Researcher: A methionine lies among the helices of this site on a DUF86 domain-containing protein from Pseudomonadota. The binder is a nanobody, numbered sequentially along its chain.

The target is: MKEDRCNDYLGHIREAASDSCDFIRGMSQEEFLADKRTQKAVIMNLVIIGEAATKIMDQYPDFPAQHPQIPWRNMRGMRNRIAHGYFDVDLNVVWETVQTALPDLLDKLNAIA

The starting nanobody is: QWQLVESGGGLVQAGGSLRLSCTASGFTISSYNMGWYRQTAGNEREWVAFIYFSGNTEYADSVEGRFTISRDNAKNTVYLQMNSLKPEDTAVYYCAAYEWLKTRYDDPDVWGQGTPVTVSS

In silico complex, binder last:
Amino acid sequence: MKEDRCNDYLGHIREAASDSCDFIRGMSQEEFLADKRTQKAVIMNLVIIGEAATKIMDQYPDFPAQHPQIPWRNMRGMRNRIAHGYFDVDLNVVWETVQTALPDLLDKLNAIA
Amino acid sequence: QWQLVESGGGLVQAGGSLRLSCTASGFTISSYNMGWYRQTAGNEREWVAFIYFSGNTEYADSVEGRFTISRDNAKNTVYLQMNSLKPEDTAVYYCAAYEWLKTRYDDPDVWGQGTPVTVSS
Repeated sequence: MKEDRCNDYLGHIREAASDSCDFIRGMSQEEFLADKRTQKAVIMNLVIIGEAATKIMDQYPDFPAQHPQIPWRNMRGMRNRIAHGYFDVDLNVVWETVQTALPDLLDKLNAIA
Repeated sequence: QWQLVESGGGLVQAGGSLRLSCTASGFTISSYNMGWYRQTAGNEREWVAFIYFSGNTEYADSVEGRFTISRDNAKNTVYLQMNSLKPEDTAVYYCAAYEWLKTRYDDPDVWGQGTPVTVSS
């Protein structure tokens, strides 16, 4: 597992981002705000994205340096923001992140292979 | 390393207009929610406007209908178009950037240094 662990973490980011988009597919924002199960599933995926990004940043720092177009700090920041104050997380901002930031992230990740 | 630099401030007569610019260096604004704040002497910074990834916008009641926030991701720049300016709009205006999941109720991750705006009667 020594040389491909970075690819494993990237795979976790892709899967969690894709799942988050899938989980809200066909929902309105109002439906999302009323669906506690989907909210928790999405938030867990945001934590997964942040943890995997943190592992890459800590253990493979050359990779983020080679791909500055990928929002590494934002991904790590999500995990930190959730851990620091889960009860204060604005679900409207979670919705906006999944609707716009995650599809953009997936496009950028797919562009590097 | 990460910087926001505001420009476009100055002296304008009441009823006039100004466009403030905020250019980022060291990061790309396309991944960030962005905001404008203002501060008068002796007071805390007051939120003015916020723009999301989606392009959705929010404004303080005092400026709604007169100010417009926008972004140009190709120029890495956020704008504040200020129309129908009043003397009470006199302040130092600050640009701010927010990492994901943050709102105007969170501390921004990057602040600009400010650009002064004076509206004379």

Modeller: Every structure and change in binding here is computed, with nothing measured at the bench. Each mutation is made in the nanobody, on the best design so far, which I call the incumbent.

Researcher: Is predicted binding better with leucine in place of Thr103, or not?

Modeller: It's far worse. This CDR3 threonine rests against the target's Asp90 and Val93, and with leucine the nanobody has no reliable placement. A larger, wholly nonpolar side chain may fit poorly beside the aspartate.

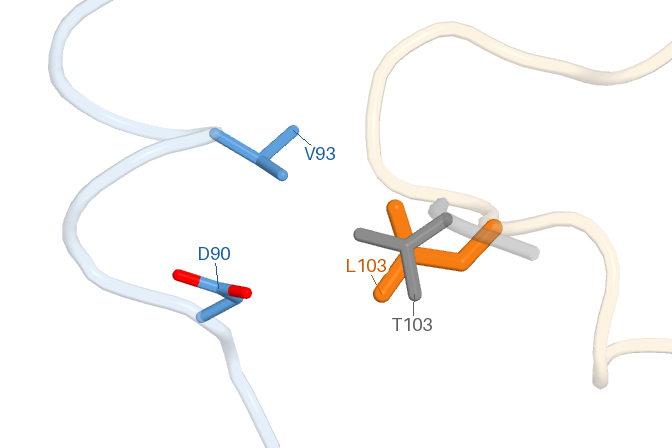
Leucine (orange) in place of Thr103 (gray), with target residues Asp90 and Val93 in blue. The close-ups each come from a single predicted structure, whose polar contacts are dashed; the text counts only contacts that most of the models share.

Researcher: Is binding expected to be worse or better with tyrosine in place of Asn56?

Modeller: Neither; it's about the same. This CDR2 position gives up its hydrogen bond to the target's Glu96, and binder Glu99 stops packing against target Asn74. Both contacts appear dispensable, but the starting design remains the incumbent.

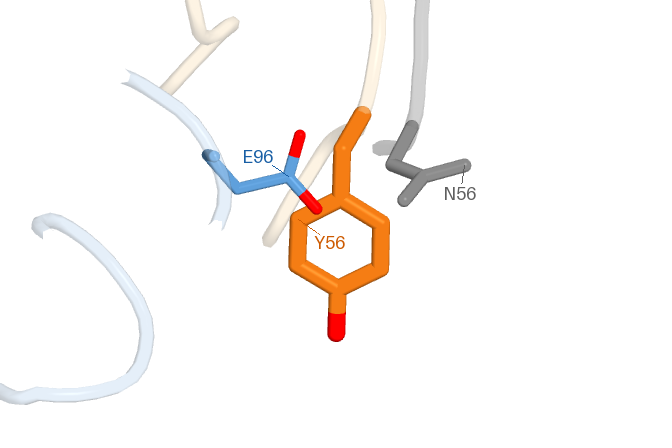
Tyrosine in place of Asn56, with target Glu96.

Researcher: How does lysine in place of Thr103 compare with the incumbent?

Modeller: It probably underperforms by a wide margin. Threonine's contacts with target Asp90 and Val93 give way to an uncertain pose. Lysine could in principle pair with the aspartate, so its failure alongside leucine suggests that this position needs a compact side chain.

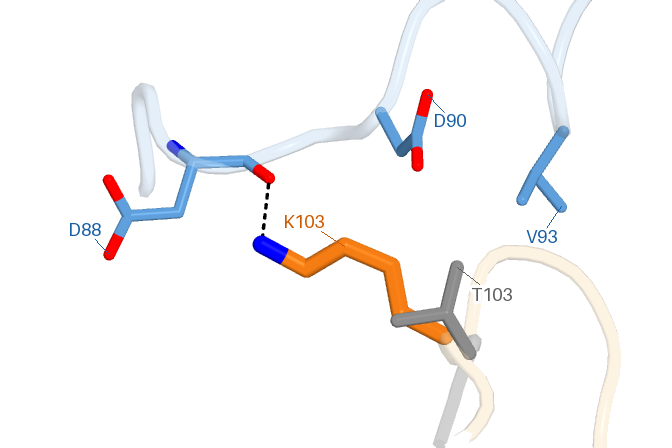
Lysine in place of Thr103, with target Asp88, Asp90 and Val93.

Researcher: With aspartate in place of Ser30, how well is the nanobody predicted to bind?

Modeller: About as well as before. The CDR1 serine has no stable partner, and aspartate only grazes the target's Lys108. The opposite charges presumably meet too loosely to help, and serine stays.

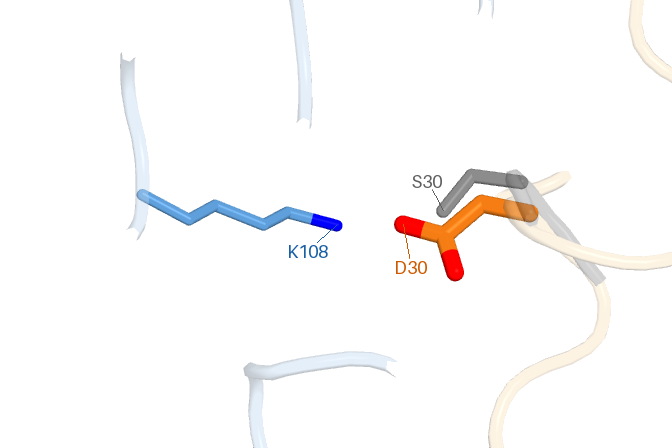
Aspartate in place of Ser30, with target Lys108.

Researcher: Is aspartate in place of Asn33 favourable for modelled binding?

Modeller: No, strongly unfavourable. The CDR1 asparagine only brushes target Val93, yet the mutant cannot be placed with confidence. That light contact doesn't explain the loss, though partly burying a charge could be costly.

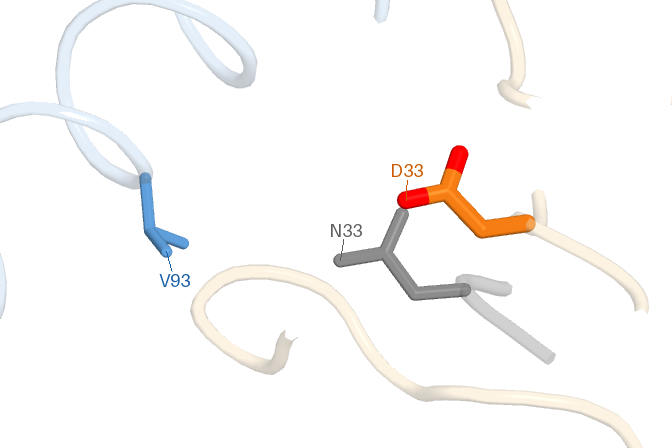
Aspartate in place of Asn33, with target Val93.

Researcher: Does histidine in place of Trp100 improve predicted binding, or not?

Modeller: No, it's much worse. This CDR3 tryptophan lies against the target's Pro71, Asn74, Met78 and Ala101, with a backbone hydrogen bond to Asn74. Histidine yields no dependable pose, probably because its smaller, more polar ring cannot cover that largely nonpolar patch.

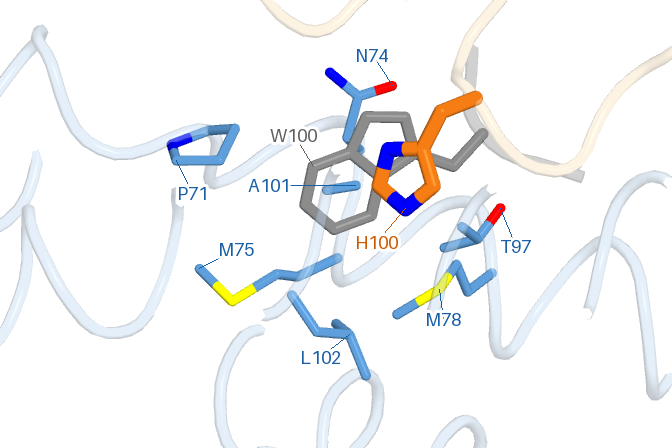
Histidine in place of Trp100, laid onto the incumbent's pose, with target Pro71, Asn74, Met78 and Ala101.

Researcher: Is computed binding worse or better with asparagine in place of Ser31?

Modeller: Better, and this mutant becomes the incumbent. The CDR1 position keeps its backbone hydrogen bond to target Asn74, while adding packing against target Pro71 and a hydrogen bond to target Lys108. The amide's longer reach seems to outweigh binder Glu99 losing its contact with Asn74.

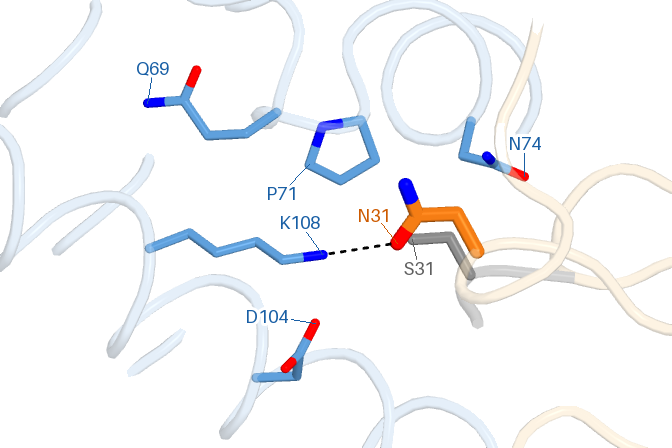
Asparagine in place of Ser31, with target Pro71, Asn74 and Lys108.

Researcher: How does lysine in place of Leu101 fare against that incumbent?

Modeller: It probably falls far short. The CDR3 leucine nestles among the target's Leu46, Met78, Arg81, Ile82, Val94 and Thr97, whereas the mutant has no convincing pose. Lysine would bring a positive charge into a mostly hydrophobic pocket beside an arginine, which likely explains the drop.

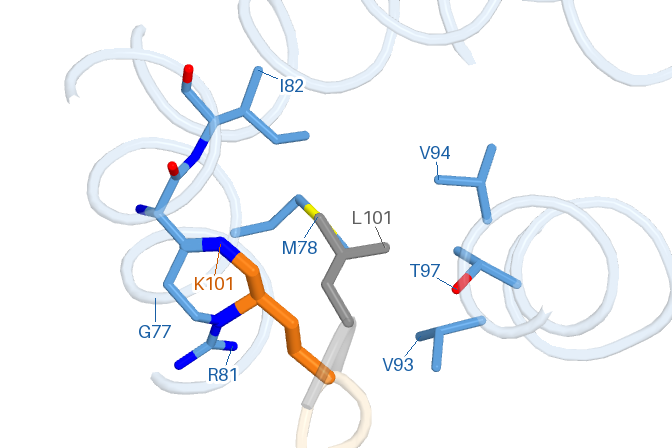
Lysine in place of Leu101, with target Met78, Arg81, Ile82, Val94 and Thr97.

Researcher: How well is it expected to bind with serine in place of Trp100?

Modeller: Far less well than before. Tryptophan's spread across target Pro71, Asn74, Met78 and Ala101 is again replaced by an unreliable placement. Taken with histidine, this suggests that the patch needs a broad hydrophobic surface.

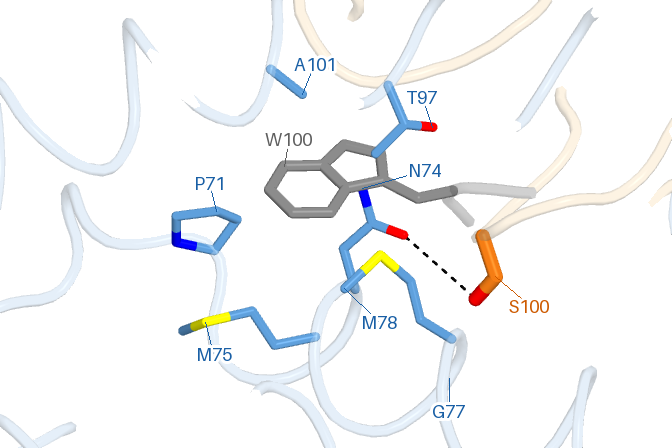
Serine in place of Trp100, with target Pro71, Asn74, Met78 and Ala101.

Researcher: Is glutamine in place of Tyr98 a favourable change?

Modeller: It's predicted to be neutral, so tyrosine stays. Either side chain at this CDR3 position only skims target Asn74, which suggests that the ring adds little to the interface. Binder Thr103 also loses its contact with target Val93, at no evident cost.

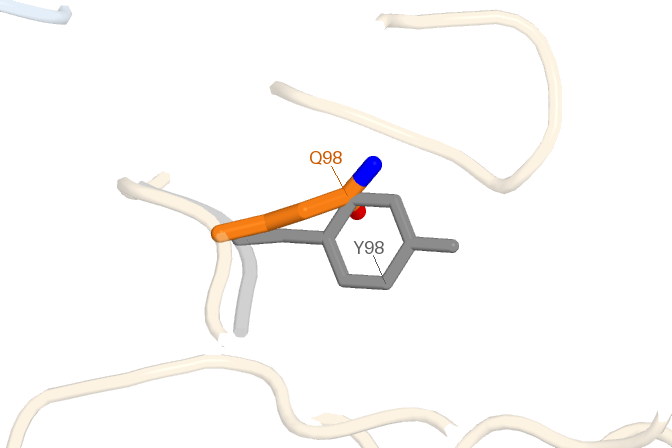
Glutamine in place of Tyr98, with no target residue near enough to be drawn.

Researcher: Is modelled binding better with phenylalanine in place of Tyr32, or not?

Modeller: It's worse. The CDR1 tyrosine sits against target Asn74, which phenylalanine hardly reaches, and binder Asn31 loses its hydrogen bond to target Lys108. Binder Phe53 and Trp100 gain contacts with target Glu96 and Met75 respectively, without making up the difference. The hydroxyl may help seat this loop against a polar surface.

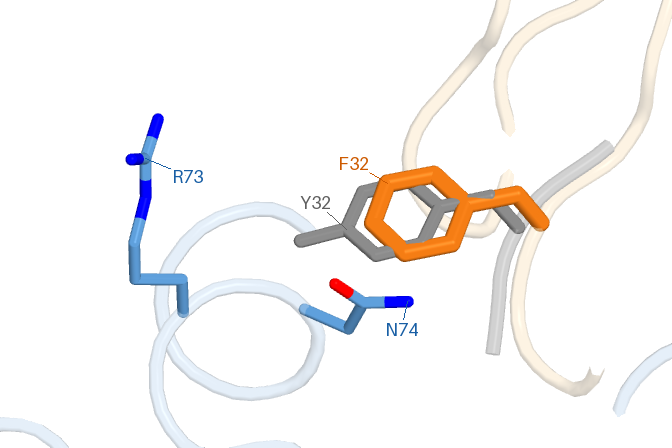
Phenylalanine in place of Tyr32, with target Arg73 and Asn74.

Researcher: Does leucine in place of Phe53 make predicted binding worse or better?

Modeller: Better, so it joins Asn31 in the incumbent. In CDR2, phenylalanine meets the target's Thr100, Ala101 and Asp104; leucine keeps the threonine and alanine but leaves the aspartate. Binder Glu99 also regains its packing against target Asn74. Perhaps the smaller side chain fits without crowding a charged group.

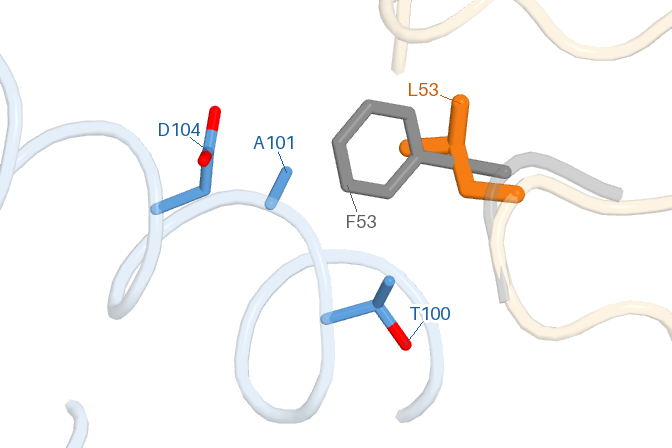
Leucine in place of Phe53, with target Thr100, Ala101 and Asp104.

Researcher: How does methionine in place of Ser54 compare with the incumbent?

Modeller: It probably underperforms. The CDR2 serine hydrogen-bonds to target Glu96. Methionine trades that bond for packing against target Glu96, Gln99 and Thr100, while binder Leu53 comes away from target Thr100 and Ala101. A small hydrogen-bond donor seems to suit the glutamate better than nonpolar bulk.

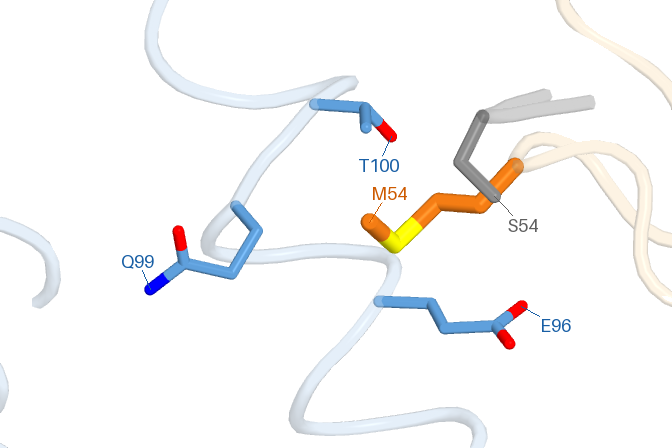
Methionine in place of Ser54, with target Glu96, Gln99 and Thr100.

Researcher: With glycine in place of Lys102, how well is it predicted to bind?

Modeller: Much less well. The CDR3 lysine only brushes target Val93, and glycine lightly touches both that valine and target Arg81. Binder Leu101 even gains packing against Val93, and binder Asp109 a salt bridge to Arg81. The contacts don't explain the result; glycine may make the loop too flexible.

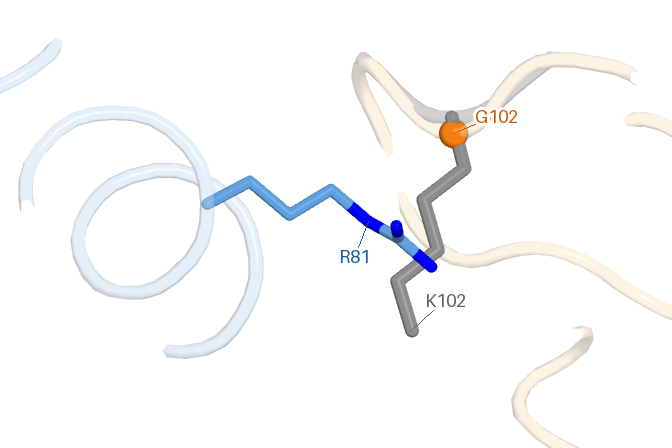
Glycine in place of Lys102, with target Arg81.

Researcher: Is proline in place of Leu53 favourable for computed binding?

Modeller: No, very unfavourable. Proline keeps leucine's contact with target Thr100 but loses target Ala101. Binder Asn31 picks up that alanine and a hydrogen bond to target Asp104, and binder Ser54 adds a backbone hydrogen bond to target Glu96. Given those gains, the cost may lie in how proline constrains the CDR2 backbone.

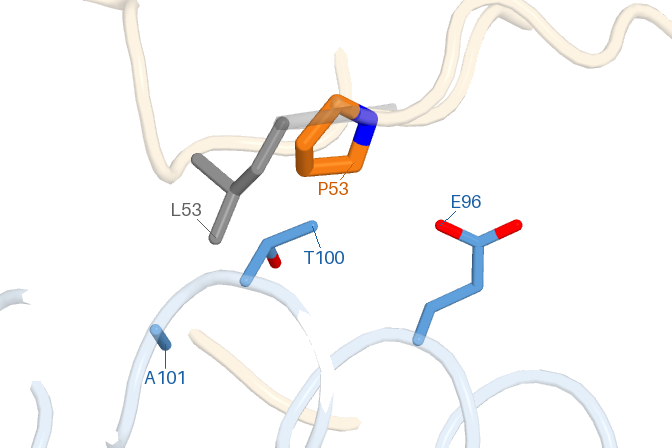
Proline in place of Leu53, with target Glu96, Thr100 and Ala101.

Researcher: Is binding expected to improve with leucine in place of Ser54, or not?

Modeller: No, it's far worse. Serine's hydrogen bond to target Glu96 becomes packing against Glu96 and Thr100. Binder Leu53 loses target Thr100 and Ala101, and binder Thr103 loses target Asp90, although binder Leu101 and Lys102 settle against target Val93 and Arg81 respectively. As with methionine, bulk appears to cost a polar bond and displace the neighbouring residue.

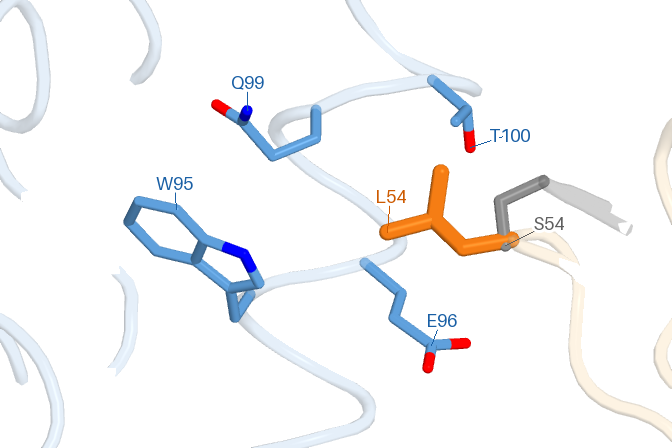
Leucine in place of Ser54, with target Trp95, Glu96, Gln99 and Thr100.

Researcher: Is modelled binding worse or better with asparagine in place of Tyr32?

Modeller: Better, and the mutation is carried forward. In the incumbent, tyrosine both packs against and hydrogen-bonds to target Asn74; asparagine keeps just the bond. Binder Trp2, Ser54 and Glu99 gain packing against target Asn74, Glu96 and Arg73 respectively, while binder Tyr52 leaves Glu96 and binder Leu53 leaves target Thr100 and Ala101. Considering phenylalanine too, I infer that a polar group matters more here than a ring.

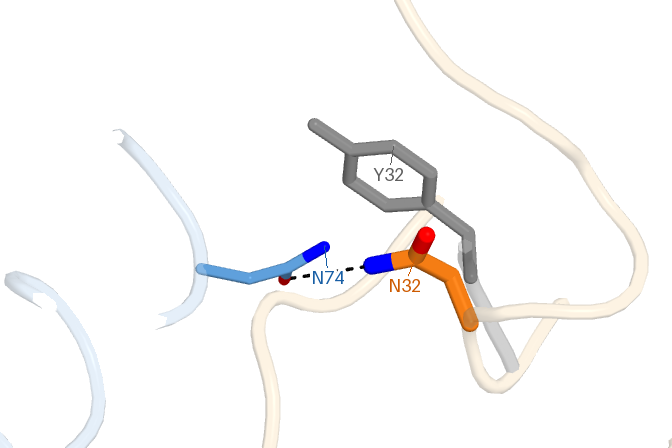
Asparagine in place of Tyr32, with target Asn74.

Researcher: How does tyrosine in place of Val110 stand against the incumbent?

Modeller: It probably does worse. The CDR3 valine makes no lasting target contact, and tyrosine merely grazes target Arg73. Binder Glu99 meanwhile loses both its packing and its salt bridge with that arginine, so the ring may disturb a useful charge pair.

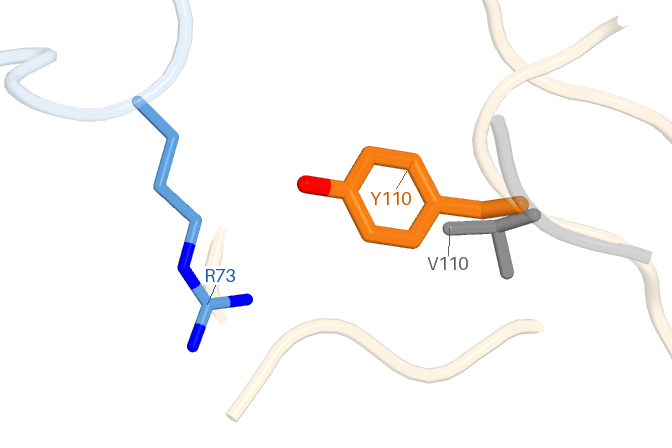
Tyrosine in place of Val110, with target Arg73.

Researcher: Which design ranks highest overall?

Modeller: The one with asparagine in place of both Ser31 and Tyr32, and leucine in place of Phe53. It is predicted to bind far better than the start, with a confidently modelled interface.

Its sequence is: QWQLVESGGGLVQAGGSLRLSCTASGFTISNNNMGWYRQTAGNEREWVAFIYLSGNTEYADSVEGRFTISRDNAKNTVYLQMNSLKPEDTAVYYCAAYEWLKTRYDDPDVWGQGTPVTVSS

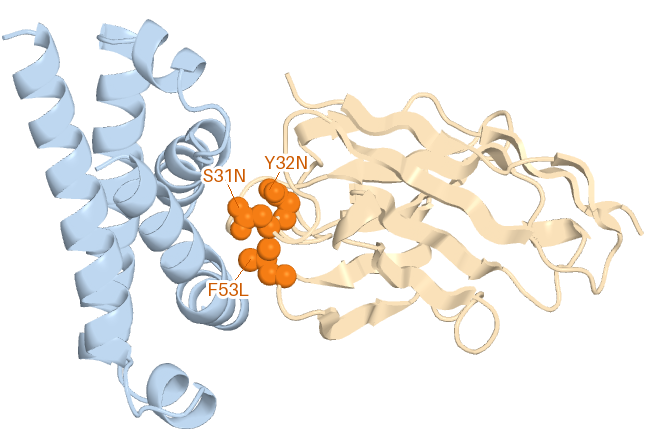
The final complex, with the target pale blue, the nanobody pale orange, and its changed side chains Asn31, Asn32 and Leu53 as orange spheres.

Researcher: What does this target want from a binder?

Modeller: The predictions favour a hydrophobic centre supplied by CDR3: the broad ring of Trp100 and the aliphatic Leu101, both against target Met78 and its neighbours. Around that centre they favour polar partners. Binder Glu99 and Asp106 form salt bridges with target Arg73 and Arg81, and the short side chains of binder Asn32 and Ser54 hydrogen-bond to target Asn74 and Glu96. Binder Trp2, Tyr52 and Lys102 add packing. Asparagine at binder position 31, leucine at 53 and threonine at 103 are also preferred over the alternatives tried, although none keeps a firm target contact in the final model.

In the binder, the predictions argue against small or polar replacements at 100, introduced charge at 33 or 101, bulk at 54, 103 or 110, and a purely nonpolar ring at 32. They also disfavour proline at 53 and glycine at 102, even though both bring new contacts elsewhere.